Mutations in a minibinder against pertussis toxin subunit 5

The target is subunit 5 of pertussis toxin, from Bordetella pertussis.

Target sequence: GLPTHLYKNFTVQELALKLKGKNQEFCLTAFMSGRSLVRACLSDAGHEHDTWFDTMLGFAISAYALKSRIALTVEDSPYPGTPGDLLELQICPLNGYCE

Starting binder sequence: MSLEEQIEEIKKLLEENDIKGIVVPFGKDKKKAKFRLSDQKEWNEVTDMTLEELLEEVIEALEER

Co-folded model of the target and the binder:
């Protein structure tokens, strides 16, 4: 598969939910001072009857609302300029750092 | 559980410095969610859970310490 990357101690700067035809997609932009922004998305395509998309969206919204530090795992997109695929999201201690 | 309640529960769990993280995978293969208490070396893995169920497992683990 395509390369994956782990980004620790970022925060969610932006979270957007979009409809793409019959499917939902959310994208987040992760920020850490001194580092390039990281953009990653998750779609419910192929998972339309799976509640896990809603669980993951709720978790991402929670990270954004709490302004928590996060760690995220992103698989590169094959298309230049396109956000990667969000594979994993960690919410880290509110008054500490991701380990 | 409403979204606001979920946010508040996550906040409470993470303010105590007893938790190193809560991890939610977004993979196609029903990968396990994970959490780790501050006194643990390994992640606790849980499967096929809603966010509410995951948070309940974290609370239960904290209460058992």
């Amino acid at each position: 598969g395509l390369p994956t990357h782990l980004y620790k101690n970022f925060t969610v700067q932006e979270l957007a939910l979009k409809l793409k035809g019959k499917n939902q997609e959310f994208c987040l932009t992760a920020f850490m001072s001194g580092r390039s922004l990281v953009r990653a998305c998750l779609s419910d395509a192929g998972h339309e009857h799976d509640t896990w998309f809603d669980t993951m969206l709720g978790f991402a919204i929670s990270a954004y609302a709490l302004k928590s530090r996060i760690a995220l795992t992103v698989e590169d997109s094959p298309y230049p300029g396109t956000p990667g695929d969000l594979l994993e999201l960690q919410i880290c201690p509110l008054n500490g750092y991701c380990e | 559980m409403s979204l606001e309640e979920q946010i508040e529960e996550i906040k409470k769990l993470l303010e105590e410095n007893d938790i190193k993280g809560i991890v939610v995978p977004f993979g196609k293969d029903k990968k396990k969610a994970k959490f780790r208490l501050s006194d643990q070396k390994e992640w606790n893995e849980v499967t096929d859970m809603t966010l509410e169920e995951l948070l309940e497992e974290v609370i239960e683990a904290l209460e058992e310490r």

All structures and binding outcomes described here are computed predictions, and none has been measured in an experiment.

Trial 1 introduces E15I+G21Y into the starting binder, and the variant underperforms in silico. Originally, E15 in the binder's first helix lies against target L94, while binder G21, in a loop, only grazes target Q90 and I91. The variant cannot be placed reliably on the target, so its contacts are unknown. Tyrosine may be too bulky for a site that held glycine, but the two mutations are not tested separately.

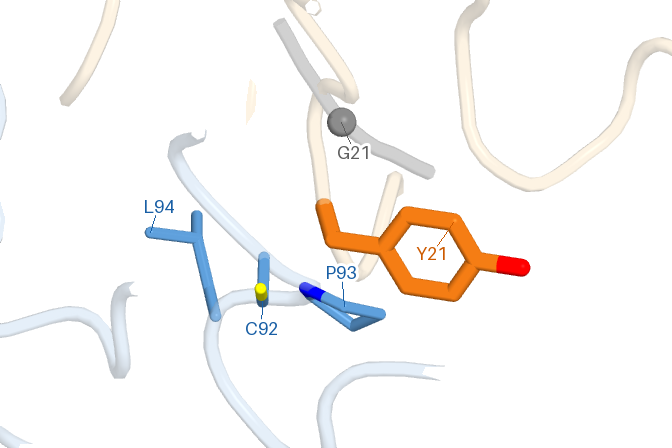
G21Y is shown with the old binder overlaid on the new pose, the old side chain in gray, the new one in orange, and target C92, P93 and L94 in blue. The close-ups each come from a single predicted structure, whose polar contacts are dashed; the text goes by what most predictions agree on, which may be fewer bonds.

Trial 2, K11Q+G27Y+R36H, ranks worse than the starting design. Binder K11, in the first helix, had rested on target L66 and L94, and binder R36, in the second strand, had formed a salt bridge with target E99. The binder's loop residue G27 had no consistent partner. No dependable pose emerges for the variant. Giving up the long, positively charged side chains may cost both packing and charge pairing, although the added tyrosine could also be responsible.

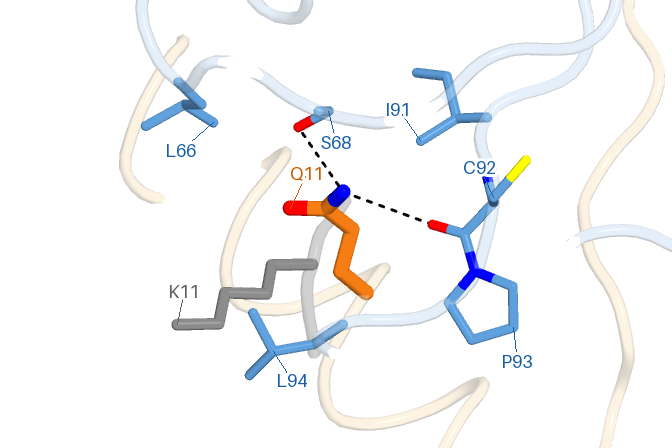
K11Q is shown with target L66, P93 and L94, with the old binder overlaid on the new pose.

Trial 3 makes the single mutation V24A and comes out behind the starting design in the prediction. V24 sits in the binder's first strand, where its backbone hydrogen bonds to that of target L89 and its side chain meets target M56 and F59. With alanine, the binding mode becomes uncertain. Alanine retains the same backbone groups, which suggests that strand pairing here needs the support of a hydrophobic side chain.

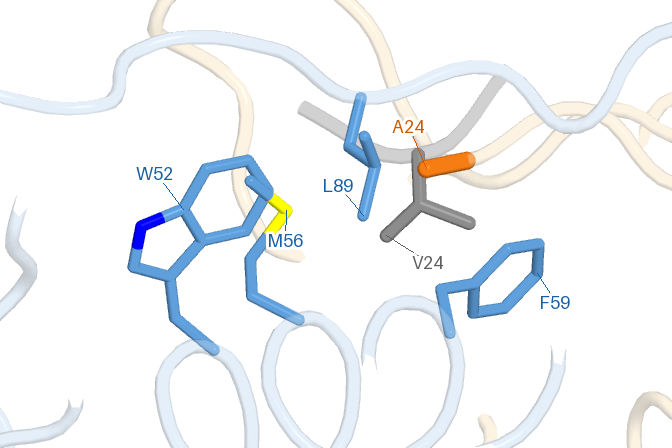
V24A is shown with target W52, M56, F59 and L89.

In trial 4, I19W+V24Y ranks worse than the starting design. Binder I19 is a loop residue that only brushes target P93, whereas binder V24 lies directly on target M56 and F59. The prediction gives no trustworthy placement for either aromatic replacement. A rigid ring with a polar hydroxyl may fit poorly at position 24, but the tryptophan prevents a firm conclusion.

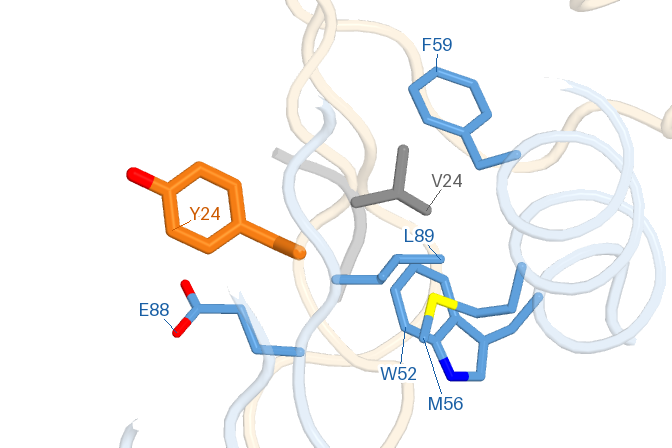
V24Y is shown with target W52, M56, F59, E88 and L89.

Trial 5 applies L14Y+P25R+D29G, which outperforms the starting design in silico. In the binder's first helix, Y14 keeps the leucine's contacts with target I91, P93 and L94, reaches target C92, and hydrogen bonds to the backbone of target I91. Tyrosine plausibly suits this spot because it offers both a nonpolar ring and a hydroxyl. In the first strand, binder R25 preserves the backbone hydrogen bond to target W52, while its packing shifts from that residue to target L87 and E88.

Binder loop position 29 has no persistent contact before or after, but nearby binder K28 and K31 gain salt bridges to target E75 and D50, respectively, perhaps helped by the flexibility of glycine. Binder K11 loses touch with target L94. No single mutation can be credited, and all three are carried forward in the best design so far.

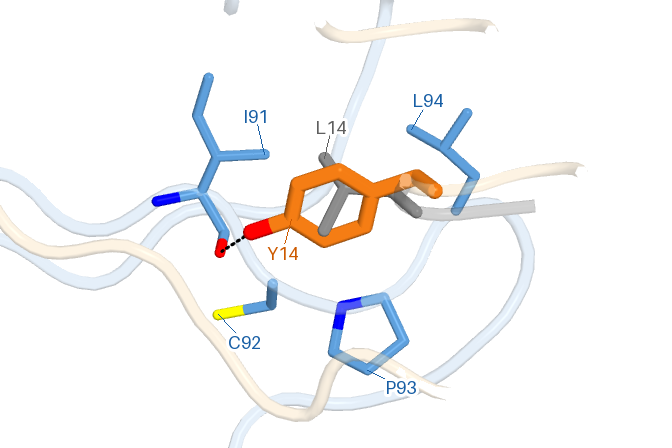
L14Y is shown with target I91, C92, P93 and L94.

Trial 6 adds L3W+V24L, and the result is predicted to bind more tightly than the best design so far. Near the start of the binder's first helix, L3 touched only target I61, whereas W3 also covers target L57 and G58. Binder L24 keeps the backbone bond to target L89 and the packing against target M56 and F59, while exchanging target W52 for T55. Binder F26 also gains contact with target M56. Both replacements are larger and may bury more nonpolar surface, though their shares are unresolved. Both are kept.

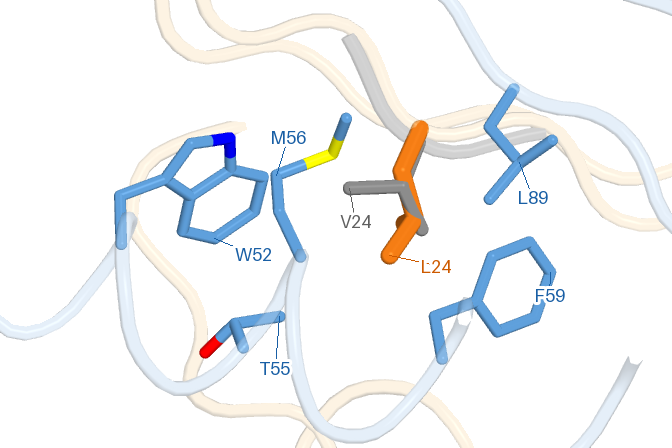
V24L is shown with target W52, T55, M56, F59 and L89.

Trial 7, V23I+L24A, ranks far worse than the best design so far. These neighbors in the binder's first strand face different surfaces, with V23 against target E88 and Q90, and L24 against target T55, M56 and F59. The variant has no reliable pose. The earlier V24A result casts suspicion on the alanine, but this trial cannot divide the effect.

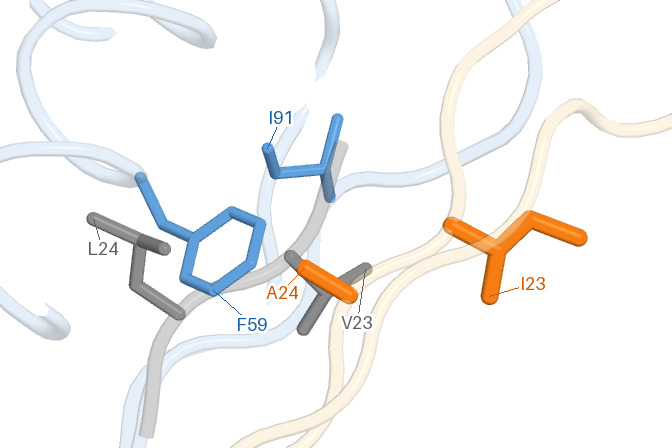
V23I+L24A is shown with target F59 and I91, with the old binder overlaid on the new pose.

Trial 8 tests L24A alone, and the variant is predicted to bind more weakly than the best design so far. Binder A24 still pairs with the backbone of target L89 and touches target F59, but no longer reaches target T55 or M56. Among other shifts, binder I10 leaves target F59, and binder K20 loses its salt bridge to target E99. The likely explanation is that a methyl group leaves this hydrophobic site underfilled. Leucine stays.

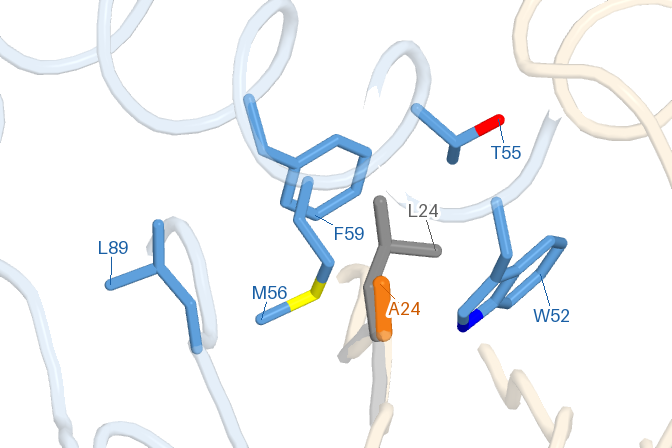
L24A is shown with target W52, T55, M56, F59 and L89.

In trial 9, V23I alone comes out ahead of the best design so far in the prediction. Binder V23 touched target E88 and Q90, while I23 touches only Q90, so the local contacts do not explain the gain. Elsewhere, binder K11 regains target L94, binder K28 adds a salt bridge to target D85, and binder V46 meets target W52. Some contacts disappear, including that of binder I10 with target L66. Isoleucine, which like valine favors strands, may subtly reseat the binder, and it is carried forward. The effects do not simply add, since V23I helps with leucine at position 24 yet accompanies a large drop with alanine there.

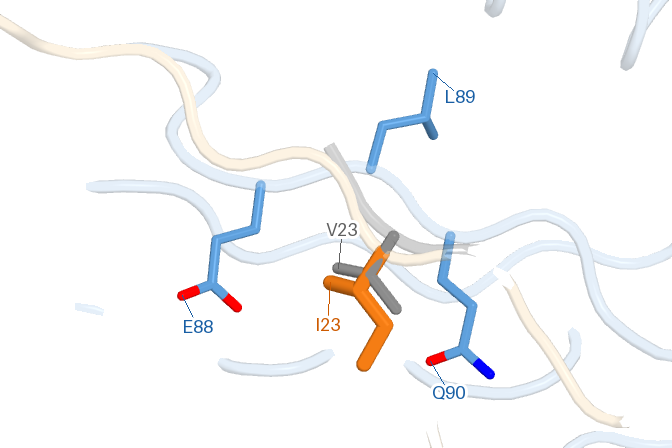
V23I is shown with target E88, L89 and Q90.

Trial 10 combines K20A+L24A+T47P and falls far behind the best design so far in the prediction. In the binder's loops, K20 only skimmed target Q90 through P93, and T47 had no lasting contact. Binder L24, by contrast, lay against target W52, M56 and F59. The variant's placement is too uncertain to interpret. Losing the leucine probably contributes, while the removed charge or the backbone constraint of proline may add to the penalty.

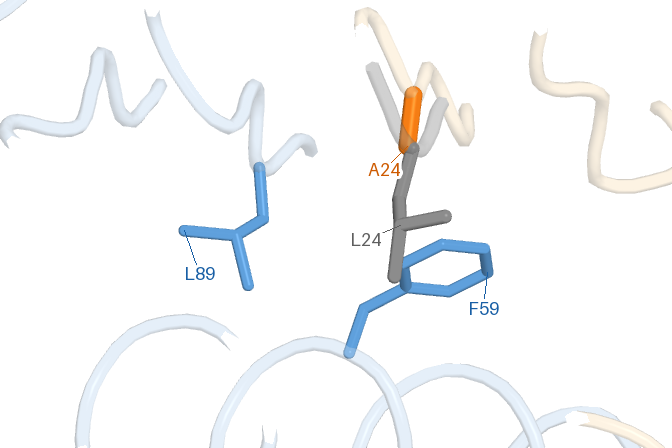
L24A is shown with target F59 and L89, with the old binder overlaid on the new pose.

Trial 11, L24A+F26K+E52D, underperforms the best design so far by a wide margin in silico. Binder A24 loses target W52 and M56. Binder F26, in the loop after the first strand, had nestled among target L42, H47, W52 and M56. The lysine keeps the backbone bond to target L87 but packs only against target W52 and L87. Binder K28 also loses its salt bridges to target E75 and D85, while binder position 52, in the second helix, has no regular partner in either form. A flexible, charged chain is probably a poor substitute for a ring in this largely nonpolar pocket, though F26K is not isolated.

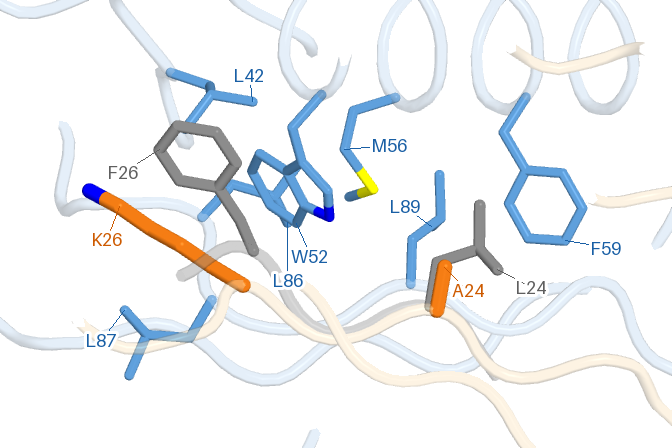
L24A+F26K is shown with target L42, W52, M56, F59 and L87.

Trial 12 introduces K11V, which ranks worse than the best design so far. Binder K11 spanned target L66 and L94, and valine reaches only L66. Along the same helix, binder I7 trades target A65 and L66 for I61, and binder Y14 loses target P93, although binder W3 gains a hydrogen bond to the backbone of target D54. The long hydrocarbon stem of lysine seems to serve as a packing surface here. Valine is shorter and, being branched near the backbone, less suited to a helix.

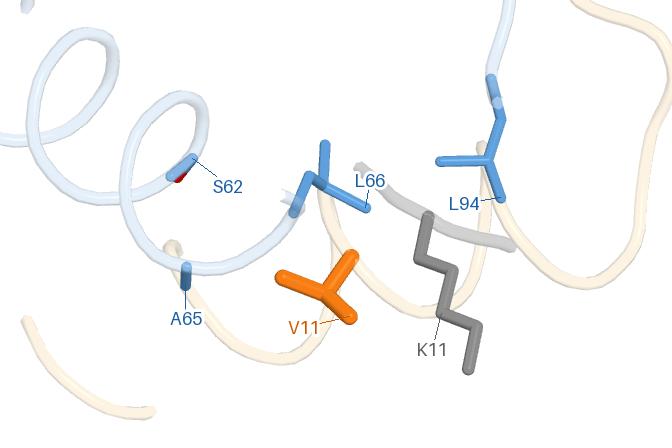
K11V is shown with target S62, A65, L66 and L94.

With W3L+L24A+F26K, trial 13 is predicted to bind far more weakly than the best design so far. Binder position 3 touches only target I61 both before and after. Binder A24 again gives up target W52 and M56. Binder K26 touches target L42 and W52, but lacks the phenylalanine's contacts with target H47 and M56 and its backbone bond to target L87. The salt bridges from binder K28 vanish again. These losses point more toward positions 24 and 26 than toward position 3.

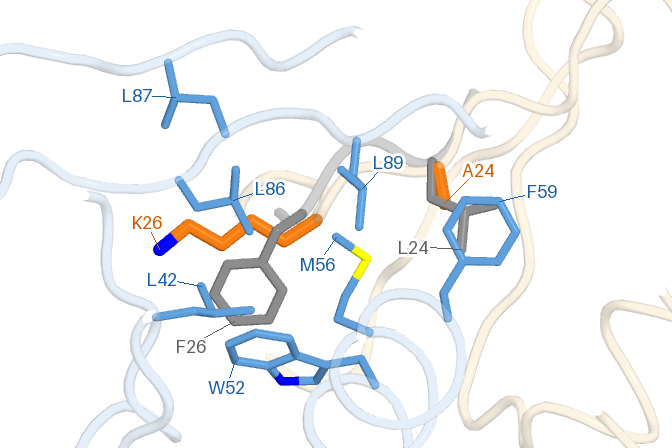
L24A+F26K is shown with target L42, W52, M56, L87 and L89.

Trial 14 makes L24A+F26K+V46P and ranks far worse than the best design so far. Binder L24, F26 and the loop residue V46 all rested on target W52, so the mutations alter much of that tryptophan's surroundings at once. This may account for the drop, but there is no credible pose from which to confirm it.

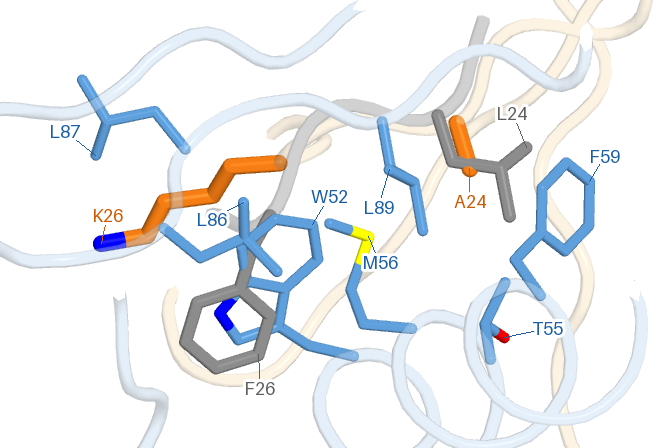
L24A+F26K is shown with target W52, T55, M56, F59 and L87.

In trial 15, K11T+L54F comes out far behind the best design so far in the prediction. Binder T11 retains target L94 but loses L66, the reverse of what valine does. In the binder's second helix, F54 keeps the leucine's contact with target W52 and adds T55. However, binder L51 stops packing against target T55, and binder M49 loses its backbone hydrogen bond to target T51. New hydrogen bonds from binder Q6 to target G58 and S62 do not compensate. The short, branched threonine may fail to span its site, the larger ring may displace its neighbors, or both.

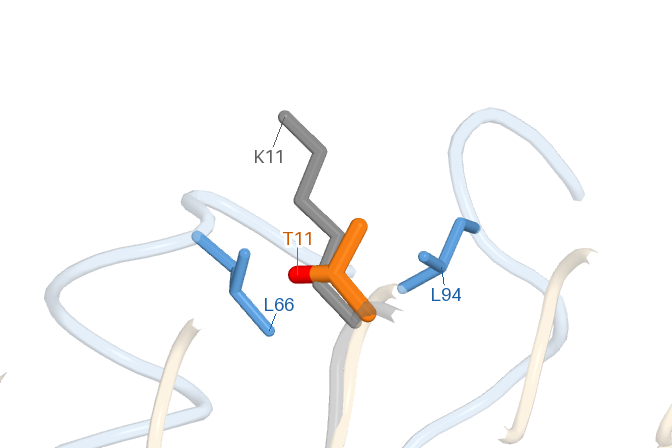
K11T is shown with target L66 and L94.

Trial 16, L24I+F26V+L54Y, strongly underperforms the best design so far in silico. All three original binder residues touched target W52, and L24 and F26 also shared target M56. The variant cannot be positioned with confidence. Since isoleucine and valine are still nonpolar, size and shape may matter as much as hydrophobicity, although the bulkier tyrosine at position 54 could also explain the result.

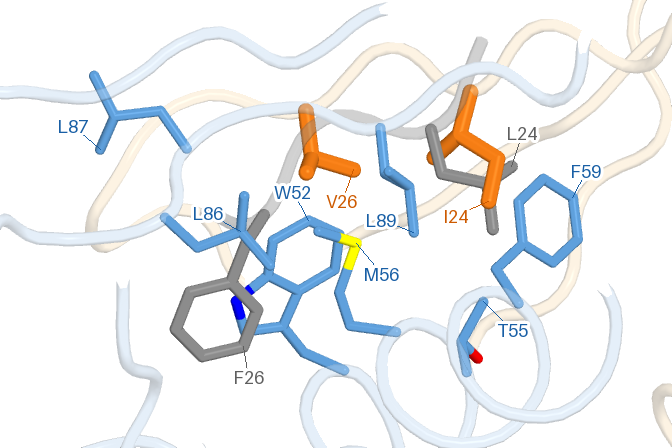
L24I+F26V is shown with target W52, M56, F59, L87 and L89.

The best design overall is that of trial 9, which carries L3W+L14Y+V23I+V24L+P25R+D29G. It ranks far better than the starting design, and its interface is predicted with confidence.

Final binder sequence: MSWEEQIEEIKKLYEENDIKGIILRFGKGKKKAKFRLSDQKEWNEVTDMTLEELLEEVIEALEER

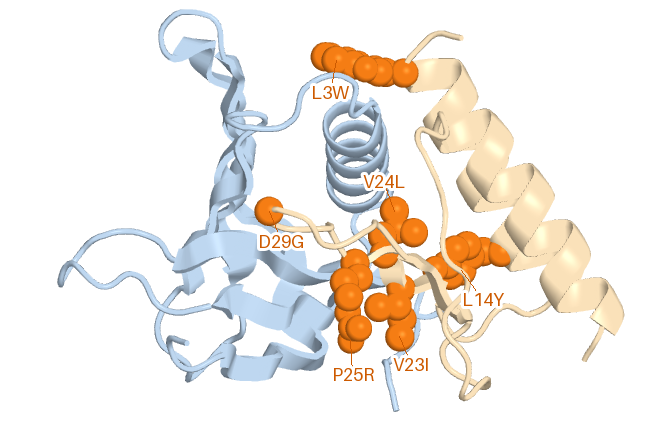
The whole final complex is shown with the target in pale blue, the binder in pale orange, and the side chains that differ from the start as orange spheres.

Against this target, the predictions favor a binder whose backbone at positions 22, 24 and 26 pairs with target I91, L89 and L87, and whose side chains cover the hydrophobic surface around target W52, M56 and F59. The clearest requirement is a medium-sized aliphatic residue at binder position 24, which is leucine in the best design. Isoleucine is preferred to valine at position 23 when that leucine is present. Phenylalanine appears well suited to position 26, with binder V46 and L54 also covering target W52.

Along the binder's first helix, the predictions favor a long side chain at position 11 that reaches both target L66 and L94. Binder Y14, which combines packing with a hydrogen bond to target I91, belongs to the favored design, as do W3, R25 and G29, but each is supported only in combination. Positive charges at binder positions 25 and 28 complement target E88, E75 and D85.

The predictions disfavor alanine at binder position 24 and valine at position 11, each of which ranks worse on its own. On the weaker evidence of combined mutations, they also argue against tyrosine or isoleucine at 24, lysine or valine at 26, threonine at 11, and aromatic rings at 54.